Scientist: The site on our target, the Bacteroidota acyl-CoA thioester hydrolase YbgC, mixes a strand's backbone groups with histidines, charges and hydrophobic side chains. How can a 91-residue minibinder cover the greasy parts while satisfying the polar ones?

The target is: MEHKTHIKVRYYETDQMGVVHHSNYIRYFETAREEMMDHFGVPYTYTESLGIIMPVHAIHCDYIHPARYGQVLTVVTTIKEMPRSRITFHYRVLNDSDTLLATGYVTLAFVNASRGVPVRAPRFLTEVLEKYVNLKKTNQQENV

The starting binder is: SYEEFLEILRDIDELIRRHGSLDLDELASSLRRKYGSRLTLDAERDGNRYRLRFRWIDDSRATVDIVEVEDADDGEFFWIMRSHYRGNLNQ

Predicted structure:
Amino acid sequence: MEHKTHIKVRYYETDQMGVVHHSNYIRYFETAREEMMDHFGVPYTYTESLGIIMPVHAIHCDYIHPARYGQVLTVVTTIKEMPRSRITFHYRVLNDSDTLLATGYVTLAFVNASRGVPVRAPRFLTEVLEKYVNLKKTNQQENV
Amino acid sequence: SYEEFLEILRDIDELIRRHGSLDLDELASSLRRKYGSRLTLDAERDGNRYRLRFRWIDDSRATVDIVEVEDADDGEFFWIMRSHYRGNLNQ
């Protein structure tokens, strides 16, 4: 399951030399996963309406090449496994020449907001994701 | 916290730009001055790799590795970075 987000680098995201601050790659990850969830009809606002928050559990980023002011970045967001107690988004950040600038992942937990305890991924979310995972599994079984 | 992790990444970039080269002791001192009431910072050098380890009072953690690389063509230095953050949930 994959989604591409296009981000134009803004002046306030860069230093005096026009180089993007490393922290903004993590913010680009956030923008990209929000757009992905909206695109597939599973927006964060719906999860929150069910009383579930999604705090960050872990972040990893390898910063390979700098991004610069004025570039249009492509953030490729991938979900590779079905969520259970956590959901992990994988990222590749490319510039407008398809040069790989950064890779990483963000893992989010599911927490009942009123009780402050971990919960499993909500069923509406896993039902959407199962459609894509089940299609992949069905194709593999038919070919075997 | 997640937000402080992002602030630290930004501060590291600003400190490197301001000095023109990486001085681990100065970097660590600046970060301890700003964040020392909220976290513990362990800073170490291993050859050309600088490692910063952050531990917040709430037990969240981060590691920032900074690798100084010399450009073979012009002898200028640049930085490759890796960061990892882990929140306090179900540590």

Colleague: Binder strand 4 and the following loop pair with the target backbone at H57, I59, C61 and Y63, while binder helix 1 lies across target H21, H22, S23, I26 and R27. All structures and outcomes here are computed predictions, not measurements. Each variant mutates the binder, starting from the best design so far, and is compared with it.

Scientist: What happens with L6->K and M81->E?

Colleague: The variant is expected to be a much weaker binder. Binder L6 rests against target S23, I26 and R27, and binder M81 against target H22 and Y63. Burying charges there is probably costly, but no reliable pose emerges, and neither mutation can be blamed alone.

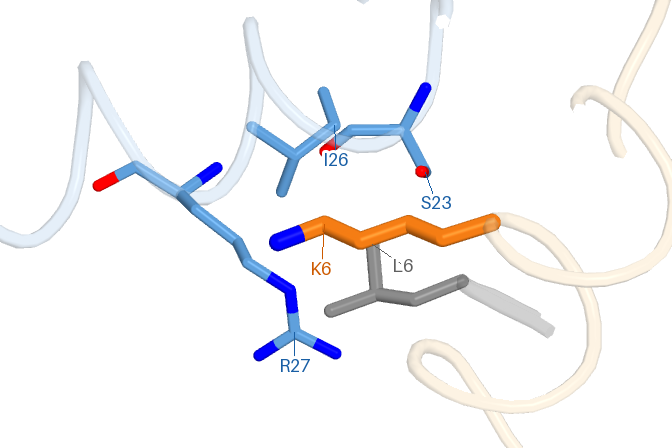
L6->K laid onto the earlier pose near target S23, I26 and R27, with the old side chain gray, the new one orange and target residues blue. The close-ups each come from a single predicted structure, whose polar contacts are dashed; only those that persist from model to model count as bonds in the text.

Scientist: And R10->V with L89->V?

Colleague: The calculation strongly disfavors them. R10 on the binder's helix hydrogen-bonds to target H21, while L89 in its loop touches target P55. Valine may be too short for either role, though the variant's placement is too uncertain to tell.

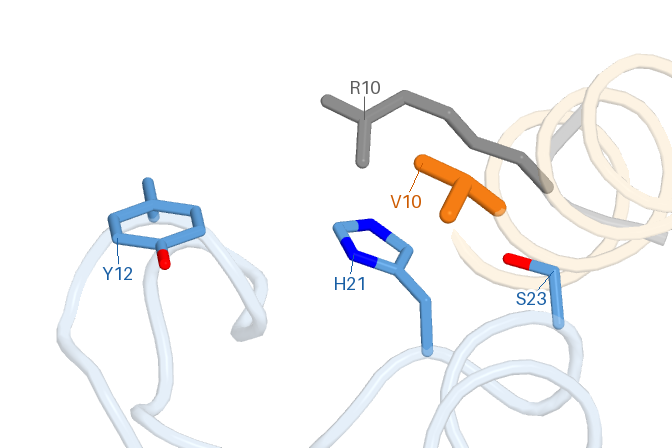
R10->V overlaid on the earlier pose near target Y12, H21 and S23.

Scientist: What about R10->M, R82->Y and G87->L?

Colleague: Together they are predicted to be very harmful. The complex is not confidently modelled, but tyrosine cannot keep binder R82's salt bridge to target D62. Methionine is a poor hydrogen-bond partner for target H21, and leucine might crowd the backbone pairing with target H57.

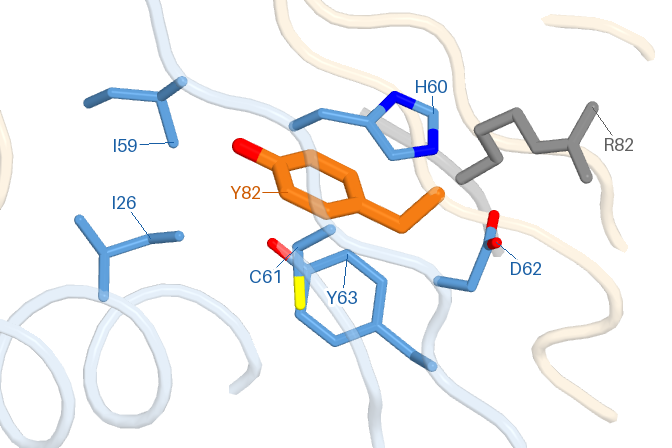
R82->Y overlaid on the earlier pose near target H60 and D62.

Scientist: How do L9->M, E14->Q and R82->H fare?

Colleague: The modelled interaction gets weaker. Binder M9 reaches target Y63, but binder H82 offers target D62 a hydrogen bond in place of a salt bridge. Binder positions 10 and 14 also lose their hydrogen bonds to target H21. The polar losses may outweigh the added packing.

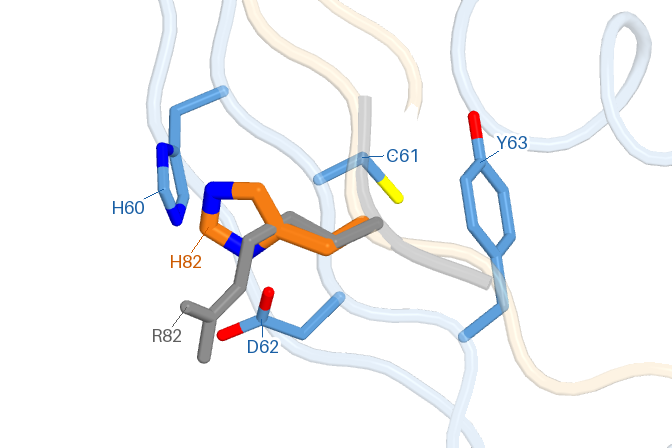
R82->H beside target H60, C61, D62 and Y63.

Scientist: What does S83->A do alone?

Colleague: It is predicted to be neutral and is not kept. This strand position loses its hydrogen bond and packing with target Y63 but still pairs with the backbone of target C61, suggesting that the hydroxyl is dispensable.

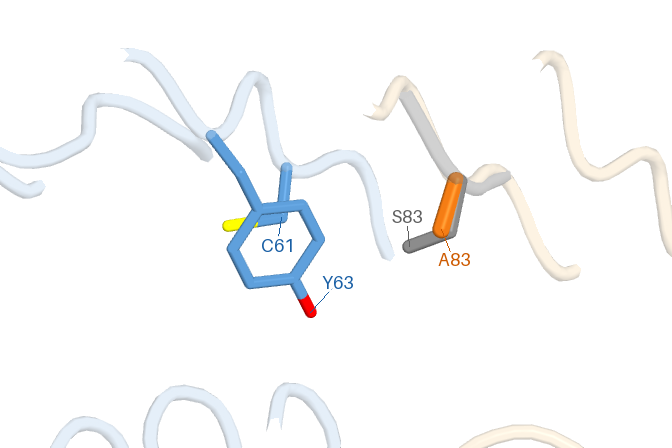
S83->A beside target C61 and Y63.

Scientist: And R10->F, R17->D and M81->I?

Colleague: These are predicted to be strongly deleterious, leaving no dependable pose. R17 on the binder's helix forms a salt bridge with target D15, which aspartate would probably repel. The other mutations alter side chains lying against target H21, H22 and Y63, so the cause may be shared.

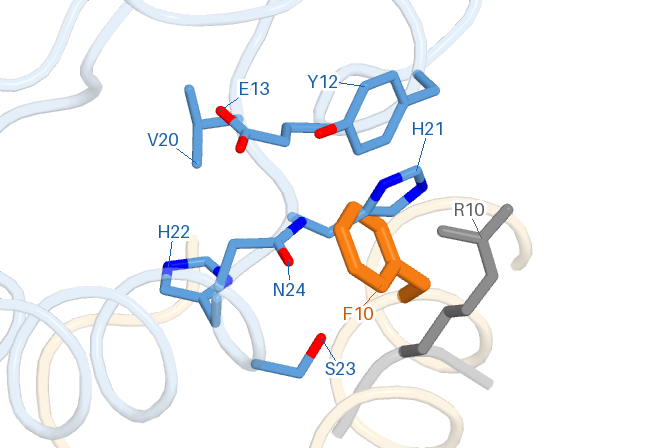
R10->F overlaid on the earlier pose near target H21, H22 and S23.

Scientist: What about H84->D?

Colleague: It is expected to give a stronger binder and becomes the best design so far. In binder strand 4, H84 hydrogen-bonds to the backbone of target I59. Aspartate instead packs against target H60 and hydrogen-bonds to it. A carboxylate plausibly suits that histidine well enough to offset binder L6 losing touch with target S23.

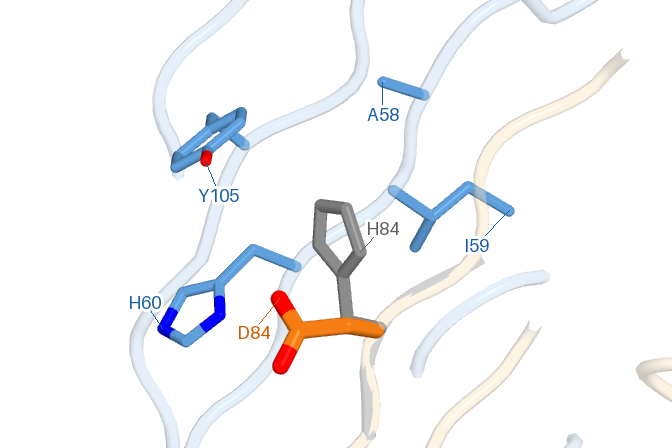
H84->D beside target I59 and H60.

Scientist: With D84 in place, what do R17->K, S83->L and L89->V do?

Colleague: The modelled interaction gets much weaker. Binder K17 still touches target D15, L83 lies against target I59, C61 and Y63, and V89 trades target P55 for H57. Meanwhile, the binder's helix loses contacts with target I59 and R27 and a hydrogen bond to H21. The bulky leucine may disturb the helix, though it is not tested alone.

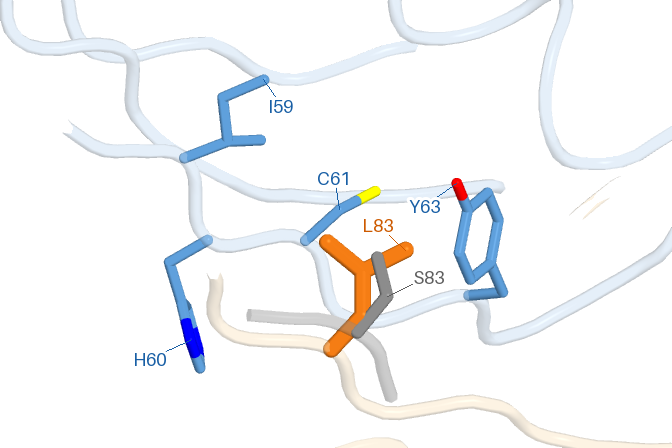
S83->L beside target I59, H60, C61 and Y63.

Scientist: And S83->L with R18->E?

Colleague: That pair is heavily disfavored by the calculation. Binder position 18 has no lasting target contact either way, while L83 presses against target H60, C61 and Y63. Leucine's presence in both variants casts suspicion on it, but these contacts do not explain the drop.

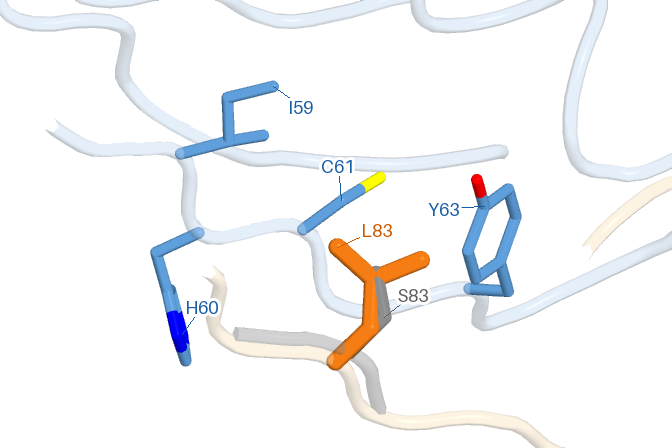
S83->L in this variant, with target I59, H60, C61 and Y63.

Scientist: How about F5->M, L9->F and M81->V?

Colleague: A far weaker binder is expected, with no trustworthy pose. Binder F5 touches target I59, L9 touches target S23, and M81 touches target H22 and Y63. All three positions stay hydrophobic, so shape presumably matters somewhere among them.

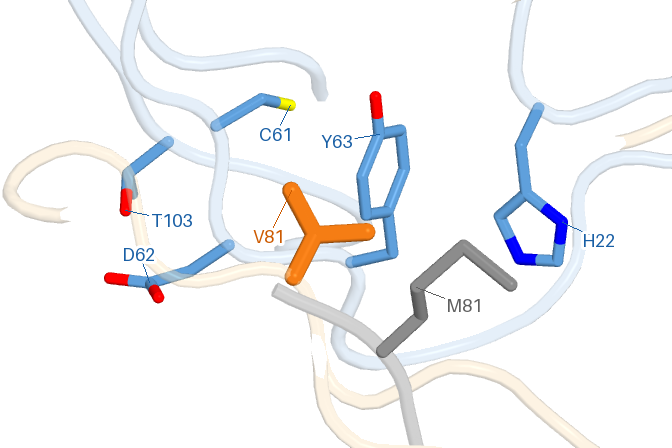
M81->V overlaid on the earlier pose near target H22 and Y63.

Scientist: What follows from R10->L, R17->D and A72->D?

Colleague: The set is predicted to be very harmful, and the binder cannot be placed confidently. Its loop residue A72 has no regular target partner. Losing the hydrogen bond to target H21 and putting an acid beside target D15 seem likelier causes.

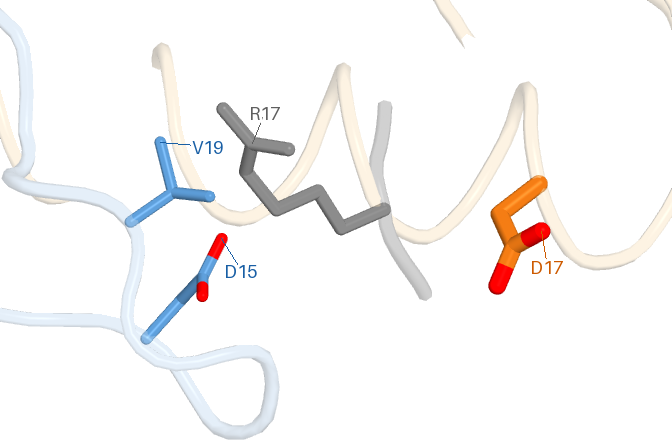
R17->D overlaid on the earlier pose near target D15 and V19.

Scientist: And Y2->M with R53->E?

Colleague: They are predicted to be beneficial, and both carry forward. On the binder's helix, M2 keeps tyrosine's contacts with target V56 and I59 but gives up I26, while L6 regains target S23. Flexible methionine may let the helix settle better. Binder position 53, in strand 2, makes no stable target contact, but its charge reversal could contribute.

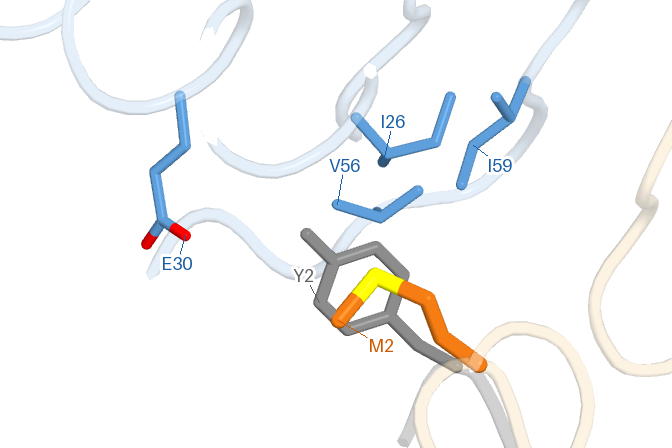
Y2->M beside target I26, E30, V56 and I59.

Scientist: What does D13->Q do?

Colleague: It makes the modelled interaction weaker. D13 on the binder's helix hydrogen-bonds to both the backbone and side chain of target H22. Glutamine keeps the packing but only the backbone bond, and binder E14 loses its hydrogen bond to target H21. The short carboxylate seems to fit this network better.

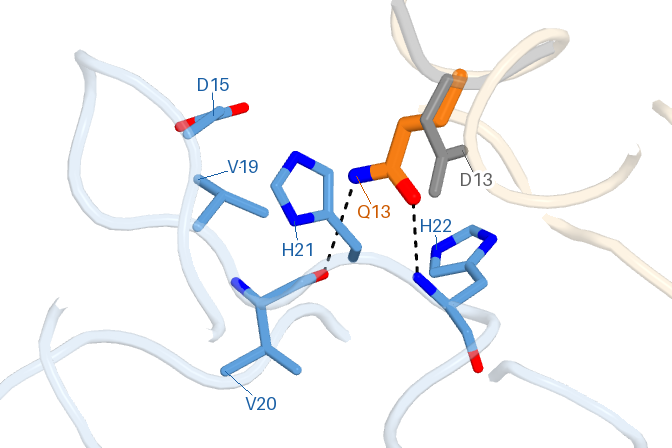
D13->Q beside target H21 and H22.

Scientist: And R10->L by itself?

Colleague: It is predicted to be severely deleterious. Binder R10 packs against target H21 and hydrogen-bonds to it, whereas leucine finds no steady partner and the pose shifts. This mutation could therefore explain much of the earlier result with R17->D and A72->D.

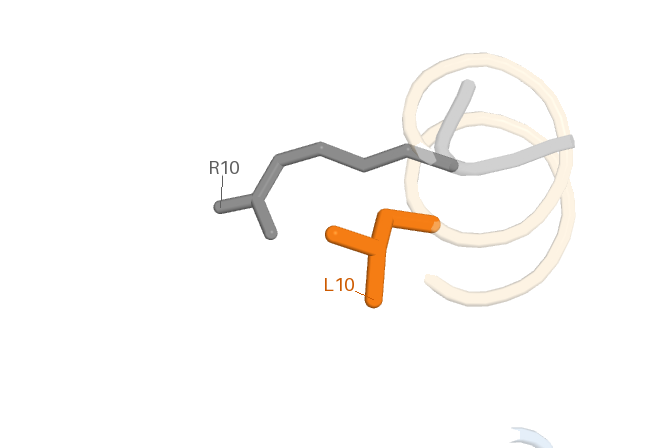
R10->L with the old binder laid onto the new pose, and no target residue close enough to draw.

Scientist: What about S83->A, R86->L and G87->A?

Colleague: The calculation favors them, making this the best design so far. Binder A83 and A87 retain backbone bonds to target C61 and H57, respectively, and binder L86 and A87 now pack against that histidine. Replacing the arginine sacrifices a hydrogen bond to target H57 but removes a positive charge near the target's own R86. Since S83->A alone looks neutral, the gain probably comes from the other two, through packing or reduced repulsion.

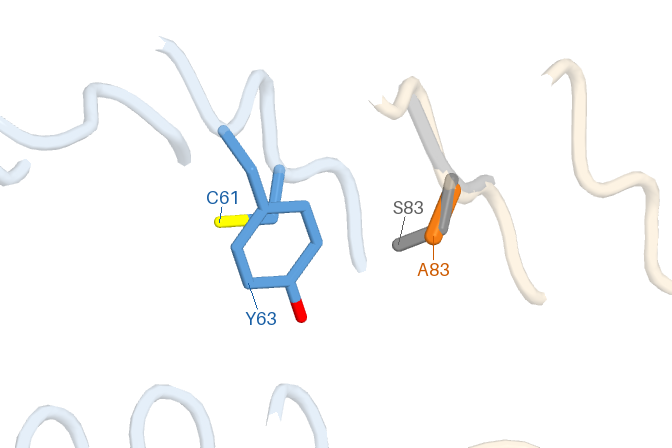
S83->A in this variant, with target C61 and Y63.

Scientist: From there, how does R10->E fare?

Colleague: It is predicted to be harmless, though arginine stays. In this design binder R10 only packs against target H21, and glutamate does likewise. Given leucine's result, a long polar side chain may matter more than the sign of its charge.

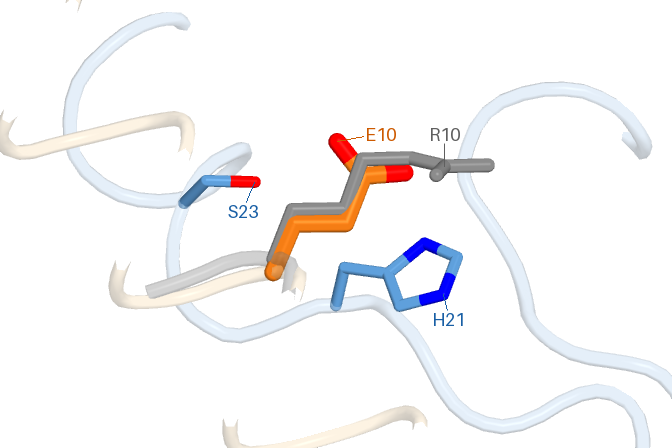
R10->E beside target H21 and S23.

Scientist: And R17->Y with S60->D?

Colleague: The modelled interaction stays about the same, so neither is adopted. Binder R17 touches target D15 and Q16. Tyrosine hydrogen-bonds to target Q16 and packs against it and M17, apparently an even trade. Binder position 60, in strand 3, has no consistent target contact before or after.

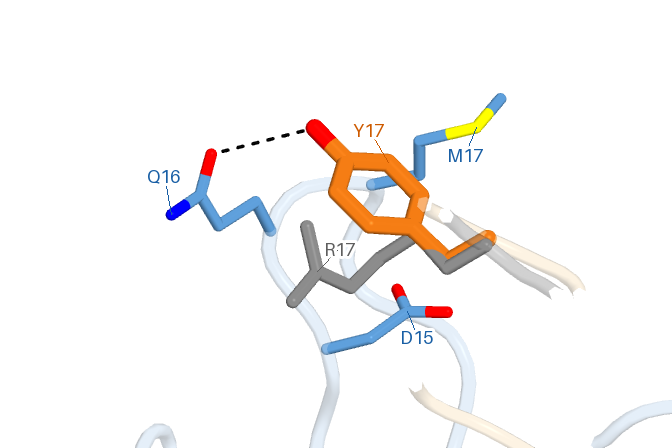
R17->Y beside target D15, Q16 and M17.

Scientist: What does I57->N do?

Colleague: It is predicted to be neutral and is not retained. Neither side chain at this binder loop position steadily engages the target, which probably explains the indifference.

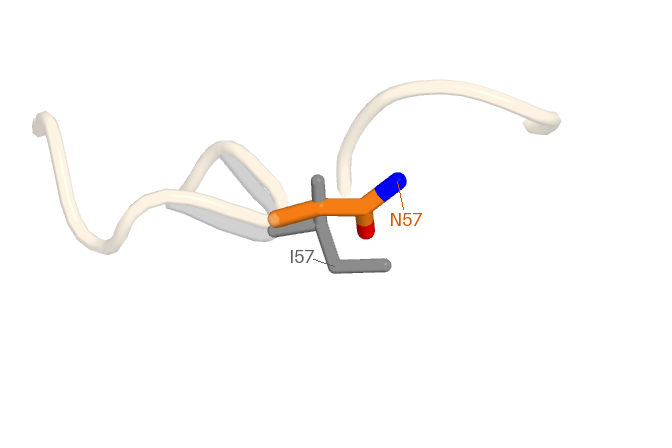
I57->N, with no target residue near enough to draw.

Scientist: And R10->E, D13->S and D84->S together?

Colleague: That variant is expected to be a much weaker binder. Binder E10 still touches target H21, and the serines keep hydrogen bonds to target H22 and H60. However, binder position 13 stops packing against target H21 and H22, and position 84 against target H60. With R10->E neutral alone, one or both serines may be too small, although the mutations could also interact.

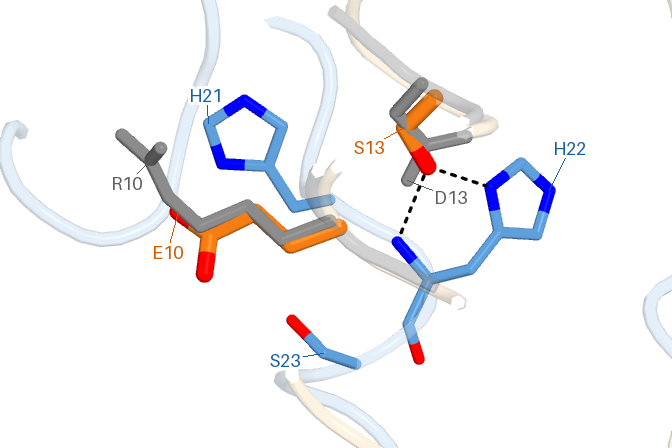
D13->S and R10->E beside target H21, H22 and S23.

Scientist: Which design is best overall?

Colleague: The one carrying Y2->M, R53->E, S83->A, H84->D, R86->L and G87->A. It is expected to be a far stronger binder than the start, and its interface is confidently modelled.

Its sequence is: SMEEFLEILRDIDELIRRHGSLDLDELASSLRRKYGSRLTLDAERDGNRYRLEFRWIDDSRATVDIVEVEDADDGEFFWIMRADYLANLNQ

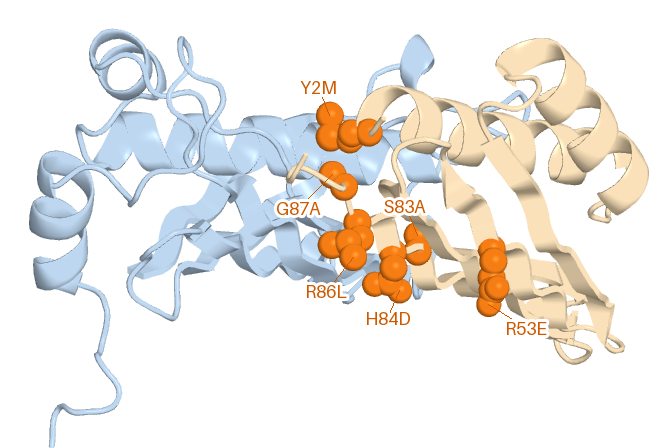
The final complex, with the target pale blue, the binder pale orange and side chains that differ from the start as orange spheres.

Scientist: So what does this target want from a binder?

Colleague: The predictions favor backbone pairing from binder positions 81, 83, 85 and 87 to target Y63, C61, I59 and H57. Along that stretch they favor aspartate at 84 for target H60 and accept serine or alanine at 83. Combined mutations suggest methionine at 81, arginine at 82 opposite target D62, and leucine and alanine at 86 and 87 against target H57.

On the binder's helix, they favor hydrophobic M2 and L6 over target V56, I59 and I26, with a polar cluster around target H21 and H22: arginine or glutamate at 10, aspartate at 13 and probably glutamate at 14.

The clearest things to avoid in the binder are leucine at 10 and glutamine at 13, each disfavored alone. Less directly, the predictions warn against other hydrophobic residues at 10, charges at 6 or 81, aspartate at 17, leucine at 83, and serines at 13 and 84 that keep hydrogen bonds but give up packing.